# Tuning a helical minibinder against an excisionase family protein

The binder covered a largely nonpolar patch of β-strands and adjoining loops on an excisionase family DNA binding protein from Deinococcus yavapaiensis KR-236. The target sequence may represent just one domain of that protein.

Target: MSDGVPNVLSLSVTADVLGVSYETLRGQADRGHVACVQFTPRGKRWVRREEVERLARMLHVIPDFSHAL

Starting binder, 83 residues: MEEEEEEEEEELLRIIEEFYRRTSDPSIKEFLAHPLSEVSKAKSSRQRIAILRAALTFLLSLSSDVALLVIRLMRRARRRRRQ

Computed backbone of the complex, before any changes:
């Protein structure tokens, strides 16, 4: 079932997929509005595809996963 | 107490490494490289366990196929108790 859509995206790539600035998305994640995981205090944050799709629905945008390839 | 932590760390690491080896999903492989790298740098068993648990929890939140494989590997690891 490989459709070319990644199952895990970094927060940075998620911002590109959603068409929002990284700074905006990071602020939402800091406020607990984005489900993500981070393994160091300054490390990358990781977002599952289902969460990206939820965010897209909330923002009323069609996610462009070509940014994640 | 320390012995129990070392056993848990070894079990968790084995599960994550085996899953890493089995998955063909490039995004999951890229993701897992990060917690595995952080484990190699961590100063304590407690820190390594926390990293591995977080990675495992995240994998369990993905698609049902991923979660089922993780659960199968967890059950296999429990049966591999060492003396």
């Amino acid at each position: 079932m490989s459709d070319g859509v990644p199952n895990v995206l970094s927060l940075s790539v998620t911002a590109d997929v959603l068409g929002v600035s990284y700074e905006t998305l990071r602020g939402q994640a800091d406020r607990g509005h984005v489900a993500c995981v981070q393994f160091t205090p300054r490390g990358k944050r990781w977002v599952r595809r289902e969460e990206v799709e939820r965010l897209a629905r909330m923002l009323h945008v069609i996610p462009d996963f070509s940014h994640a390839l | 107490m320390e012995e129990e932590e070392e056993e848990e760390e070894e079990e968790l690491l084995r599960i994550i490494e085996e899953f890493y080896r089995r998955t063909s999903d490039p995004s999951i492989k890229e993701f897992l490289a990060h917690p595995l790298s952080e484990v190699s740098k961590a100063k304590s068993s407690r820190q390594r366990i926390a990293i591995l648990r977080a990675a495992l929890t995240f994998l369990l939140s993905l698609s049902s196929d991923v979660a089922l494989l993780v659960i199968r590997l967890m059950r296999r690891a429990r049966r591999r108790r060492r003396q």

The target's strands contributed V8, W46, V47 and R48 to the patch, and its loops P6, N7, V37, F39 and T40. The binder faced them mainly with helices 2 and 3. Every structure and outcome here was computed, so all statements about binding are predictions. Each variant was built on and compared with the reference, the best design up to that point.

## P35->V

With P35->V, the modelled interaction got stronger. Both proline and valine, in binder helix 2, touched target F39. Binder H34 and I51 now reached that ring too, while binder E38 left target T40. Unlike proline, valine can donate a helical backbone hydrogen bond, which may have helped the helix settle around F39. This variant became the reference.

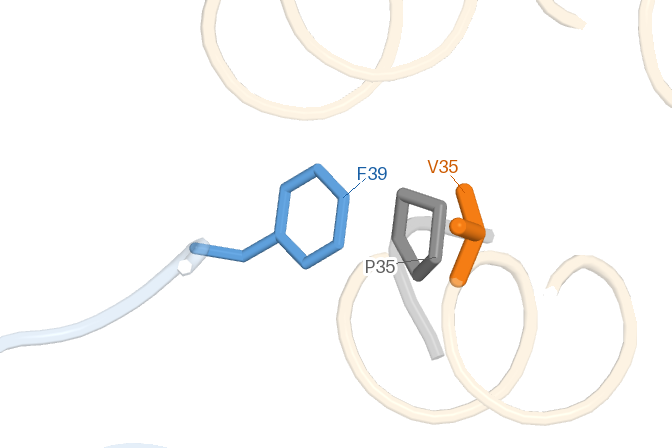
P35->V beside target F39, with the old side chain gray, the new one orange and the target blue. In every panel, a dashed line is a polar contact in that particular model; the text follows the consensus of the predictions, so the two can differ.

## S27->G + F31->V + H34->N

The variant S27->G + F31->V + H34->N ranked worse. In helix 2, S27 had touched target P6 and V8 and hydrogen-bonded to the backbone of N7 and V8; glycine merely grazed P6 and V8. V31 lost target V37, and N34 kept W46 but lost F39 and K44. New contacts elsewhere with target P6 and T40 evidently did not compensate, though no single substitution could be blamed.

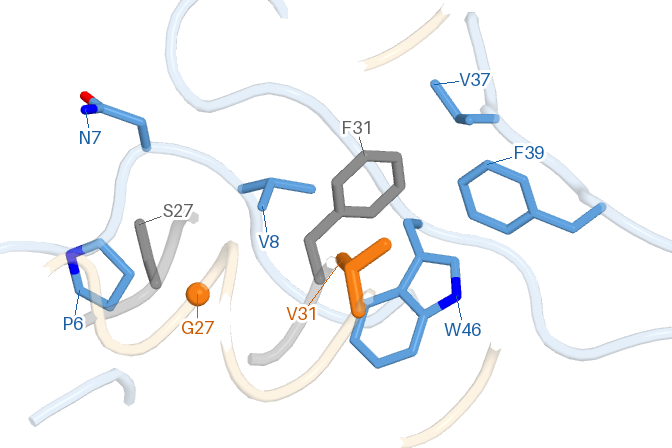
F31->V and S27->G with target P6, N7, V8, V37, F39 and W46.

## S27->L + I28->N + F58->G

Predicted binding was far weaker for S27->L + I28->N + F58->G, which had no reliable docked position. Binder I28 had only brushed the target, but S27 had supplied hydrogen bonds, and F58 in helix 3 had spanned target V8, V37, W46, V47 and R48. Losing either the hydroxyl or the ring could have been costly.

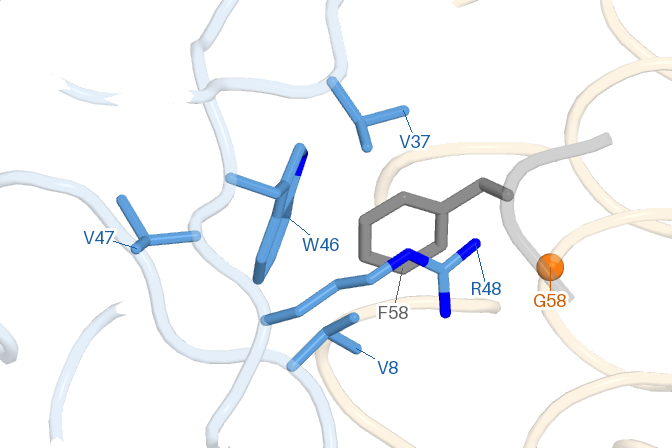
F58->G with target V8, V37, W46, V47 and R48.

## F31->I + V35->A + A55->L

F31->I + V35->A + A55->L ranked far worse, leaving the binder's placement uncertain. Binder F31, V35 and A55 had all met target F39, with F31 also reaching V8, V37 and W46. Shrinking two side chains and enlarging the third probably spoiled the fit around F39, although all stayed nonpolar.

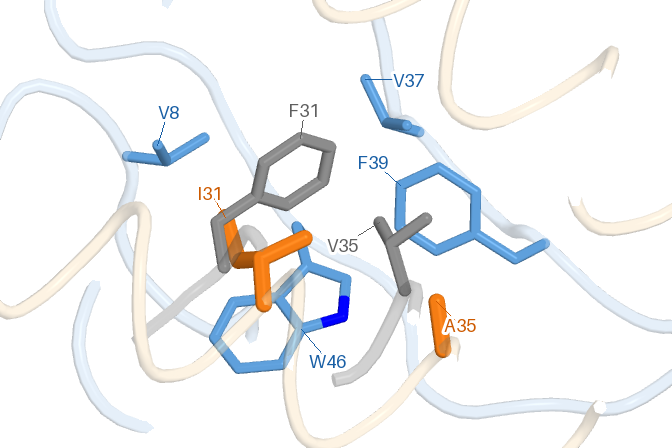
F31->I and V35->A with target V8, V37, F39 and W46.

## H34->N

On its own, H34->N weakened the modelled interaction. Histidine had lain against target F39, K44 and W46, whereas asparagine reached only W46. It added a hydrogen bond there, but the broader surface of the ring was apparently worth more.

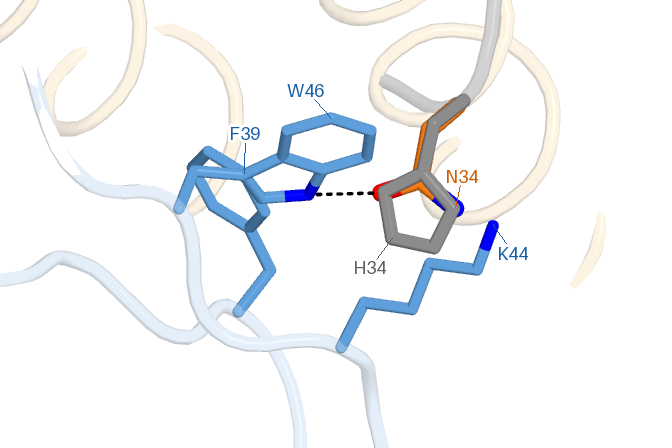
H34->N with target F39, K44 and W46.

## S27->N

S27->N was far inferior by the score, and the complex could not be modelled with confidence. Serine's short hydroxyl side chain had suited the close approach to the backbone of target N7 and V8. Since the glycine variant had stayed docked while those with leucine and asparagine had not, space there was probably tight.

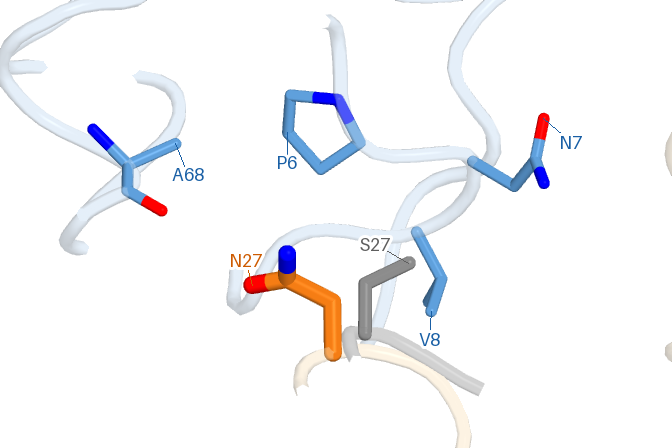
S27->N with target P6, N7, V8 and A68.

## V39->A + R48->K + A54->K

The modelled interface improved with the binder substitutions V39->A + R48->K + A54->K. Positions 39 and 48 had no lasting target contact before or after. In helix 3, A54 had touched only target F39; lysine also reached V37 and hydrogen-bonded to the backbone of Q38. Its long hydrocarbon stem and amino tip suit a nonpolar surface bordered by backbone carbonyls. That made K54 the likeliest contributor, though it was not tested alone. All three substitutions entered the reference.

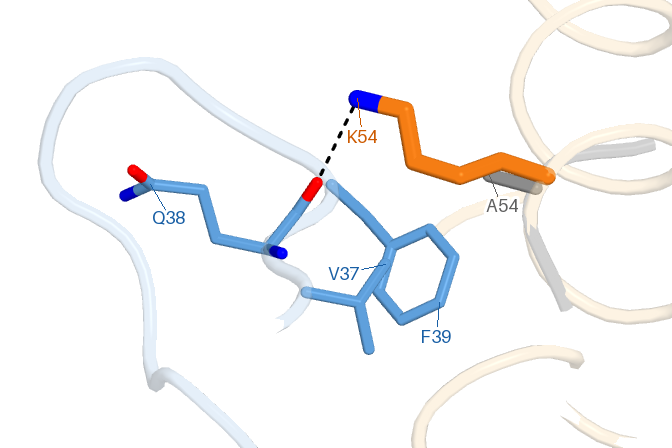
A54->K with target V37, Q38 and F39.

## F31->V

Predicted binding was weaker with F31->V alone. Valine kept target V8, F39 and W46 but fell short of V37. Nearby contacts rearranged: binder K54 also lost V37, H34 and E38 lost F39, E38 and I51 gained T40, and F58 gained F39. The smaller side chain probably left a gap that its neighbours filled imperfectly.

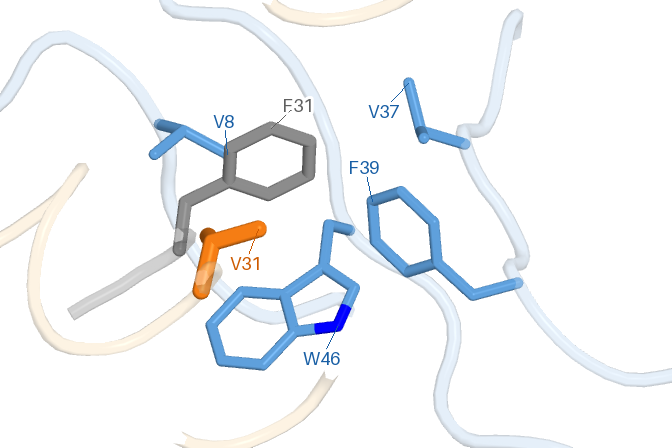
F31->V with target V8, V37, F39 and W46.

## V66->I

V66->I left the ranking essentially unchanged. Valine, in binder helix 4, had made no persistent target contact, while isoleucine reached target N7. This peripheral touch on a polar residue seemed to add little, and the reference kept valine.

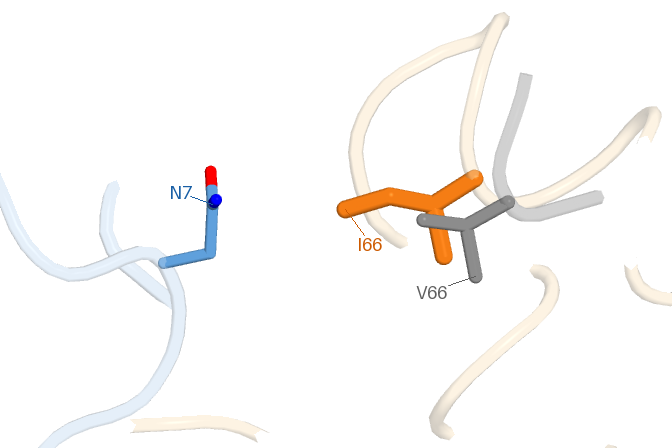
V66->I beside target N7.

## D25->N + E30->Q + E38->Q

The modelled interaction got much weaker with D25->N + E30->Q + E38->Q. Binder N25, in a loop, still hydrogen-bonded to target N7, and binder Q38 still met F39. Q30 retained only a faint contact with target W46, and binder L62 lost V8. These modest shifts hardly explained so large a drop. Removing three negative charges may have reduced attraction to a target region rich in arginine and lysine.

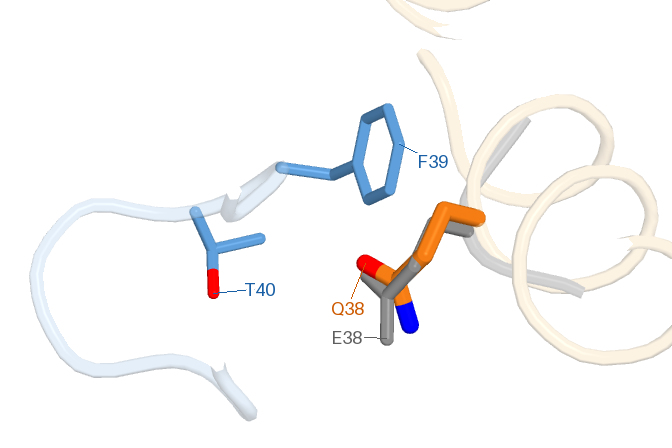
Binder E38->Q with target F39 and T40.

## T57->R

T57->R scored about level with the reference and was not retained. Neither side chain at this helix 3 position engaged the target consistently, which probably explained why the added length and charge mattered so little.

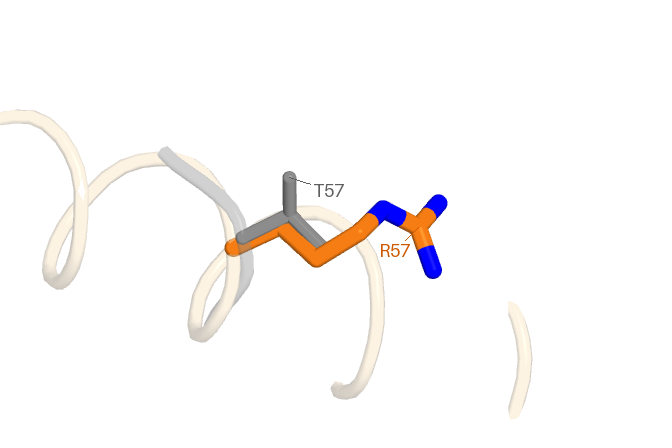
T57->R, with no target residue close enough to be drawn.

## V35->I + I51->L + F58->L

V35->I + I51->L + F58->L ranked far worse and gave no dependable binding geometry. Binder V35 and I51 had flanked target F39, and F58 had covered V8, V37, W46 and R48. Each substitution preserved hydrophobicity, so shape seemed to matter, though the individual effects remained unresolved.

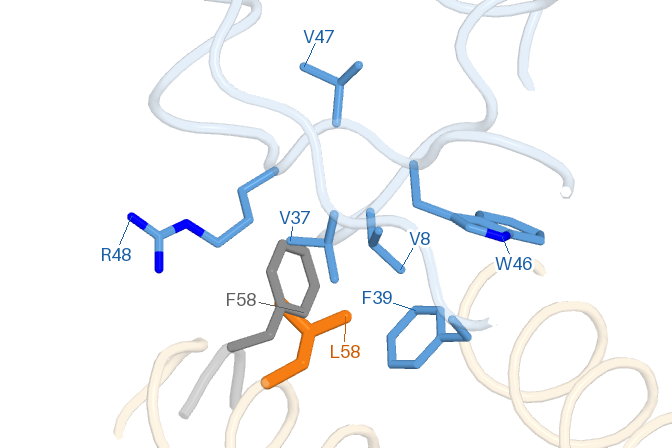
F58->L with target V8, V37, F39, W46, V47 and R48.

## K54->I

With K54->I, the modelled interface deteriorated. Isoleucine preserved the contacts with target V37 and F39 but could not hydrogen-bond to the backbone of Q38. This suggested that lysine's polar tip contributed something beyond its stem.

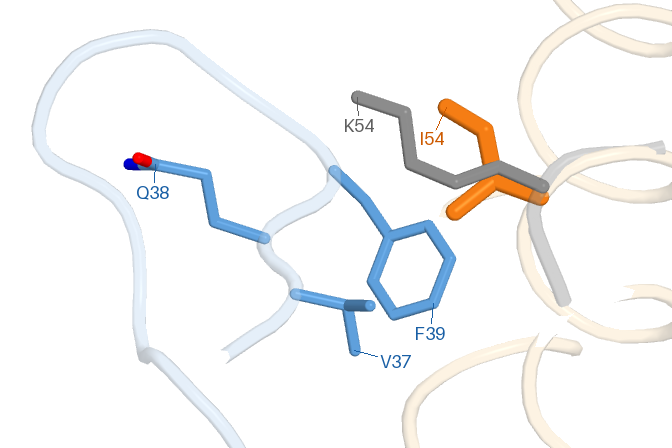
K54->I with target V37, Q38 and F39.

## E30->D + F58->I + L62->M

Predicted binding fell sharply for E30->D + F58->I + L62->M. The shorter D30 scarcely reached target W46, I58 kept only V37, and M62, in a loop, traded target R48 for N7 while keeping V8. Binder S61 gained a hydrogen bond to target R48, but F31 and K54 lost V37, and E38 lost F39. The missing ring at 58 was a plausible main cause, although this variant could not establish that.

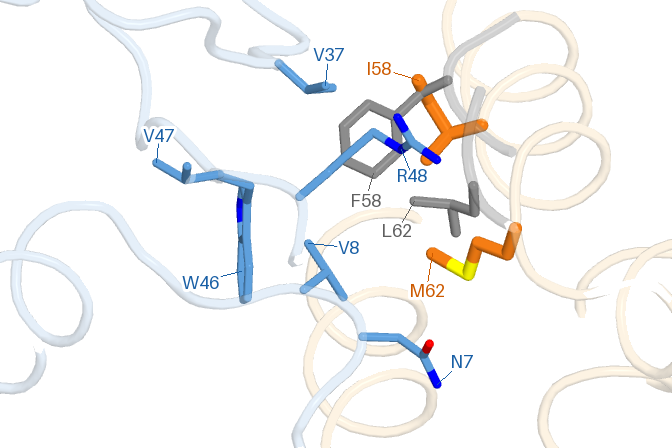
F58->I and L62->M with target N7, V8, V37, W46, V47 and R48.

## F58->Y

F58->Y was inferior by the score. Tyrosine formed hydrogen bonds to the backbone of target W46 and R48, but of phenylalanine's close-fitting partners it kept only V37. Binder L62 also lost target V8. Satisfying the hydroxyl may have pulled the ring out of its nonpolar seat.

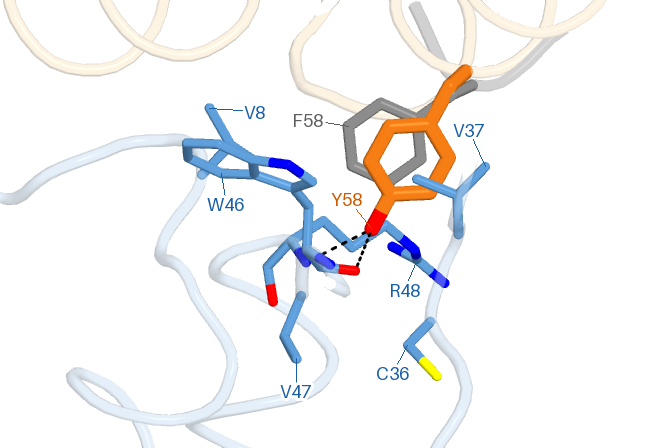
F58->Y with target V8, V37, W46, V47 and R48.

## D25->E

The modelled interaction weakened with D25->E. Glutamate kept the hydrogen bond to target N7, added one to its backbone and lay against the residue. However, binder S27 lost its bond to the backbone of target V8. With charge unchanged, the extra methylene had probably disturbed the local geometry.

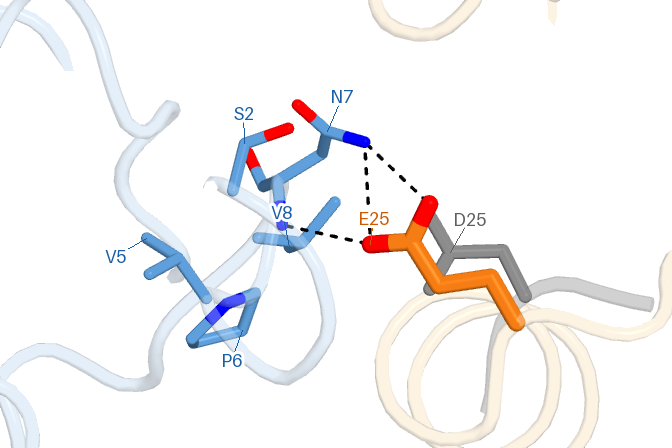
D25->E with target P6, N7 and V8.

## V35->F

V35->F ranked far worse, with no trustworthy arrangement of the two chains. Valine had fitted beside target F39, among several other binder side chains. A phenyl ring was probably too bulky for that space.

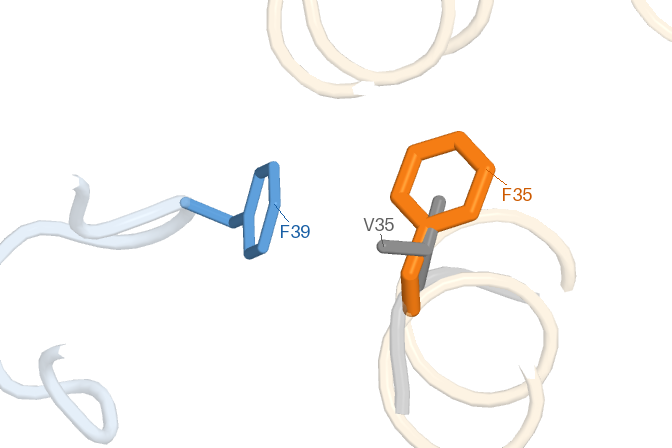
V35->F beside target F39.

## What this target wants from a binder

The best design carried P35->V + V39->A + R48->K + A54->K. It ranked far better than the start, and its interface was predicted with confidence.

Final binder: MEEEEEEEEEELLRIIEEFYRRTSDPSIKEFLAHVLSEASKAKSSRQKIAILRKALTFLLSLSSDVALLVIRLMRRARRRRRQ

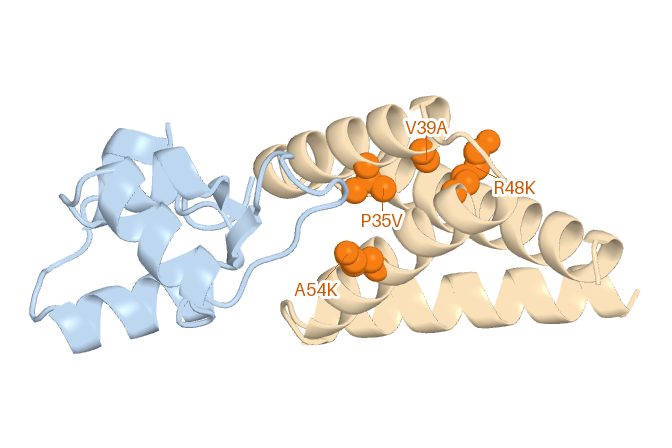
The final complex, with the target pale blue, the binder pale orange and the side chains that differ from the start as orange spheres.

The predictions favored phenylalanine at binder positions 31 and 58, together covering target V8, V37, F39, W46 and R48. Around target F39, they favored a compact valine at 35, supported by I51 and A55, and a histidine ring at 34 that also reached K44 and W46.

At the edges, the preferred side chains made well-placed hydrogen bonds: short binder D25 and S27 to target N7 and the N7–V8 backbone, and long K54 to the backbone of target Q38. Keeping the acidic D25, E30 and E38 was favored as a group, while the substitutions tried at 57 and 66 made little difference.

The predictions argued against bulk at 27 or 35, smaller side chains in place of the central rings, and trading a close fit for extra hydrogen bonds, as asparagine at 34 and tyrosine at 58 did.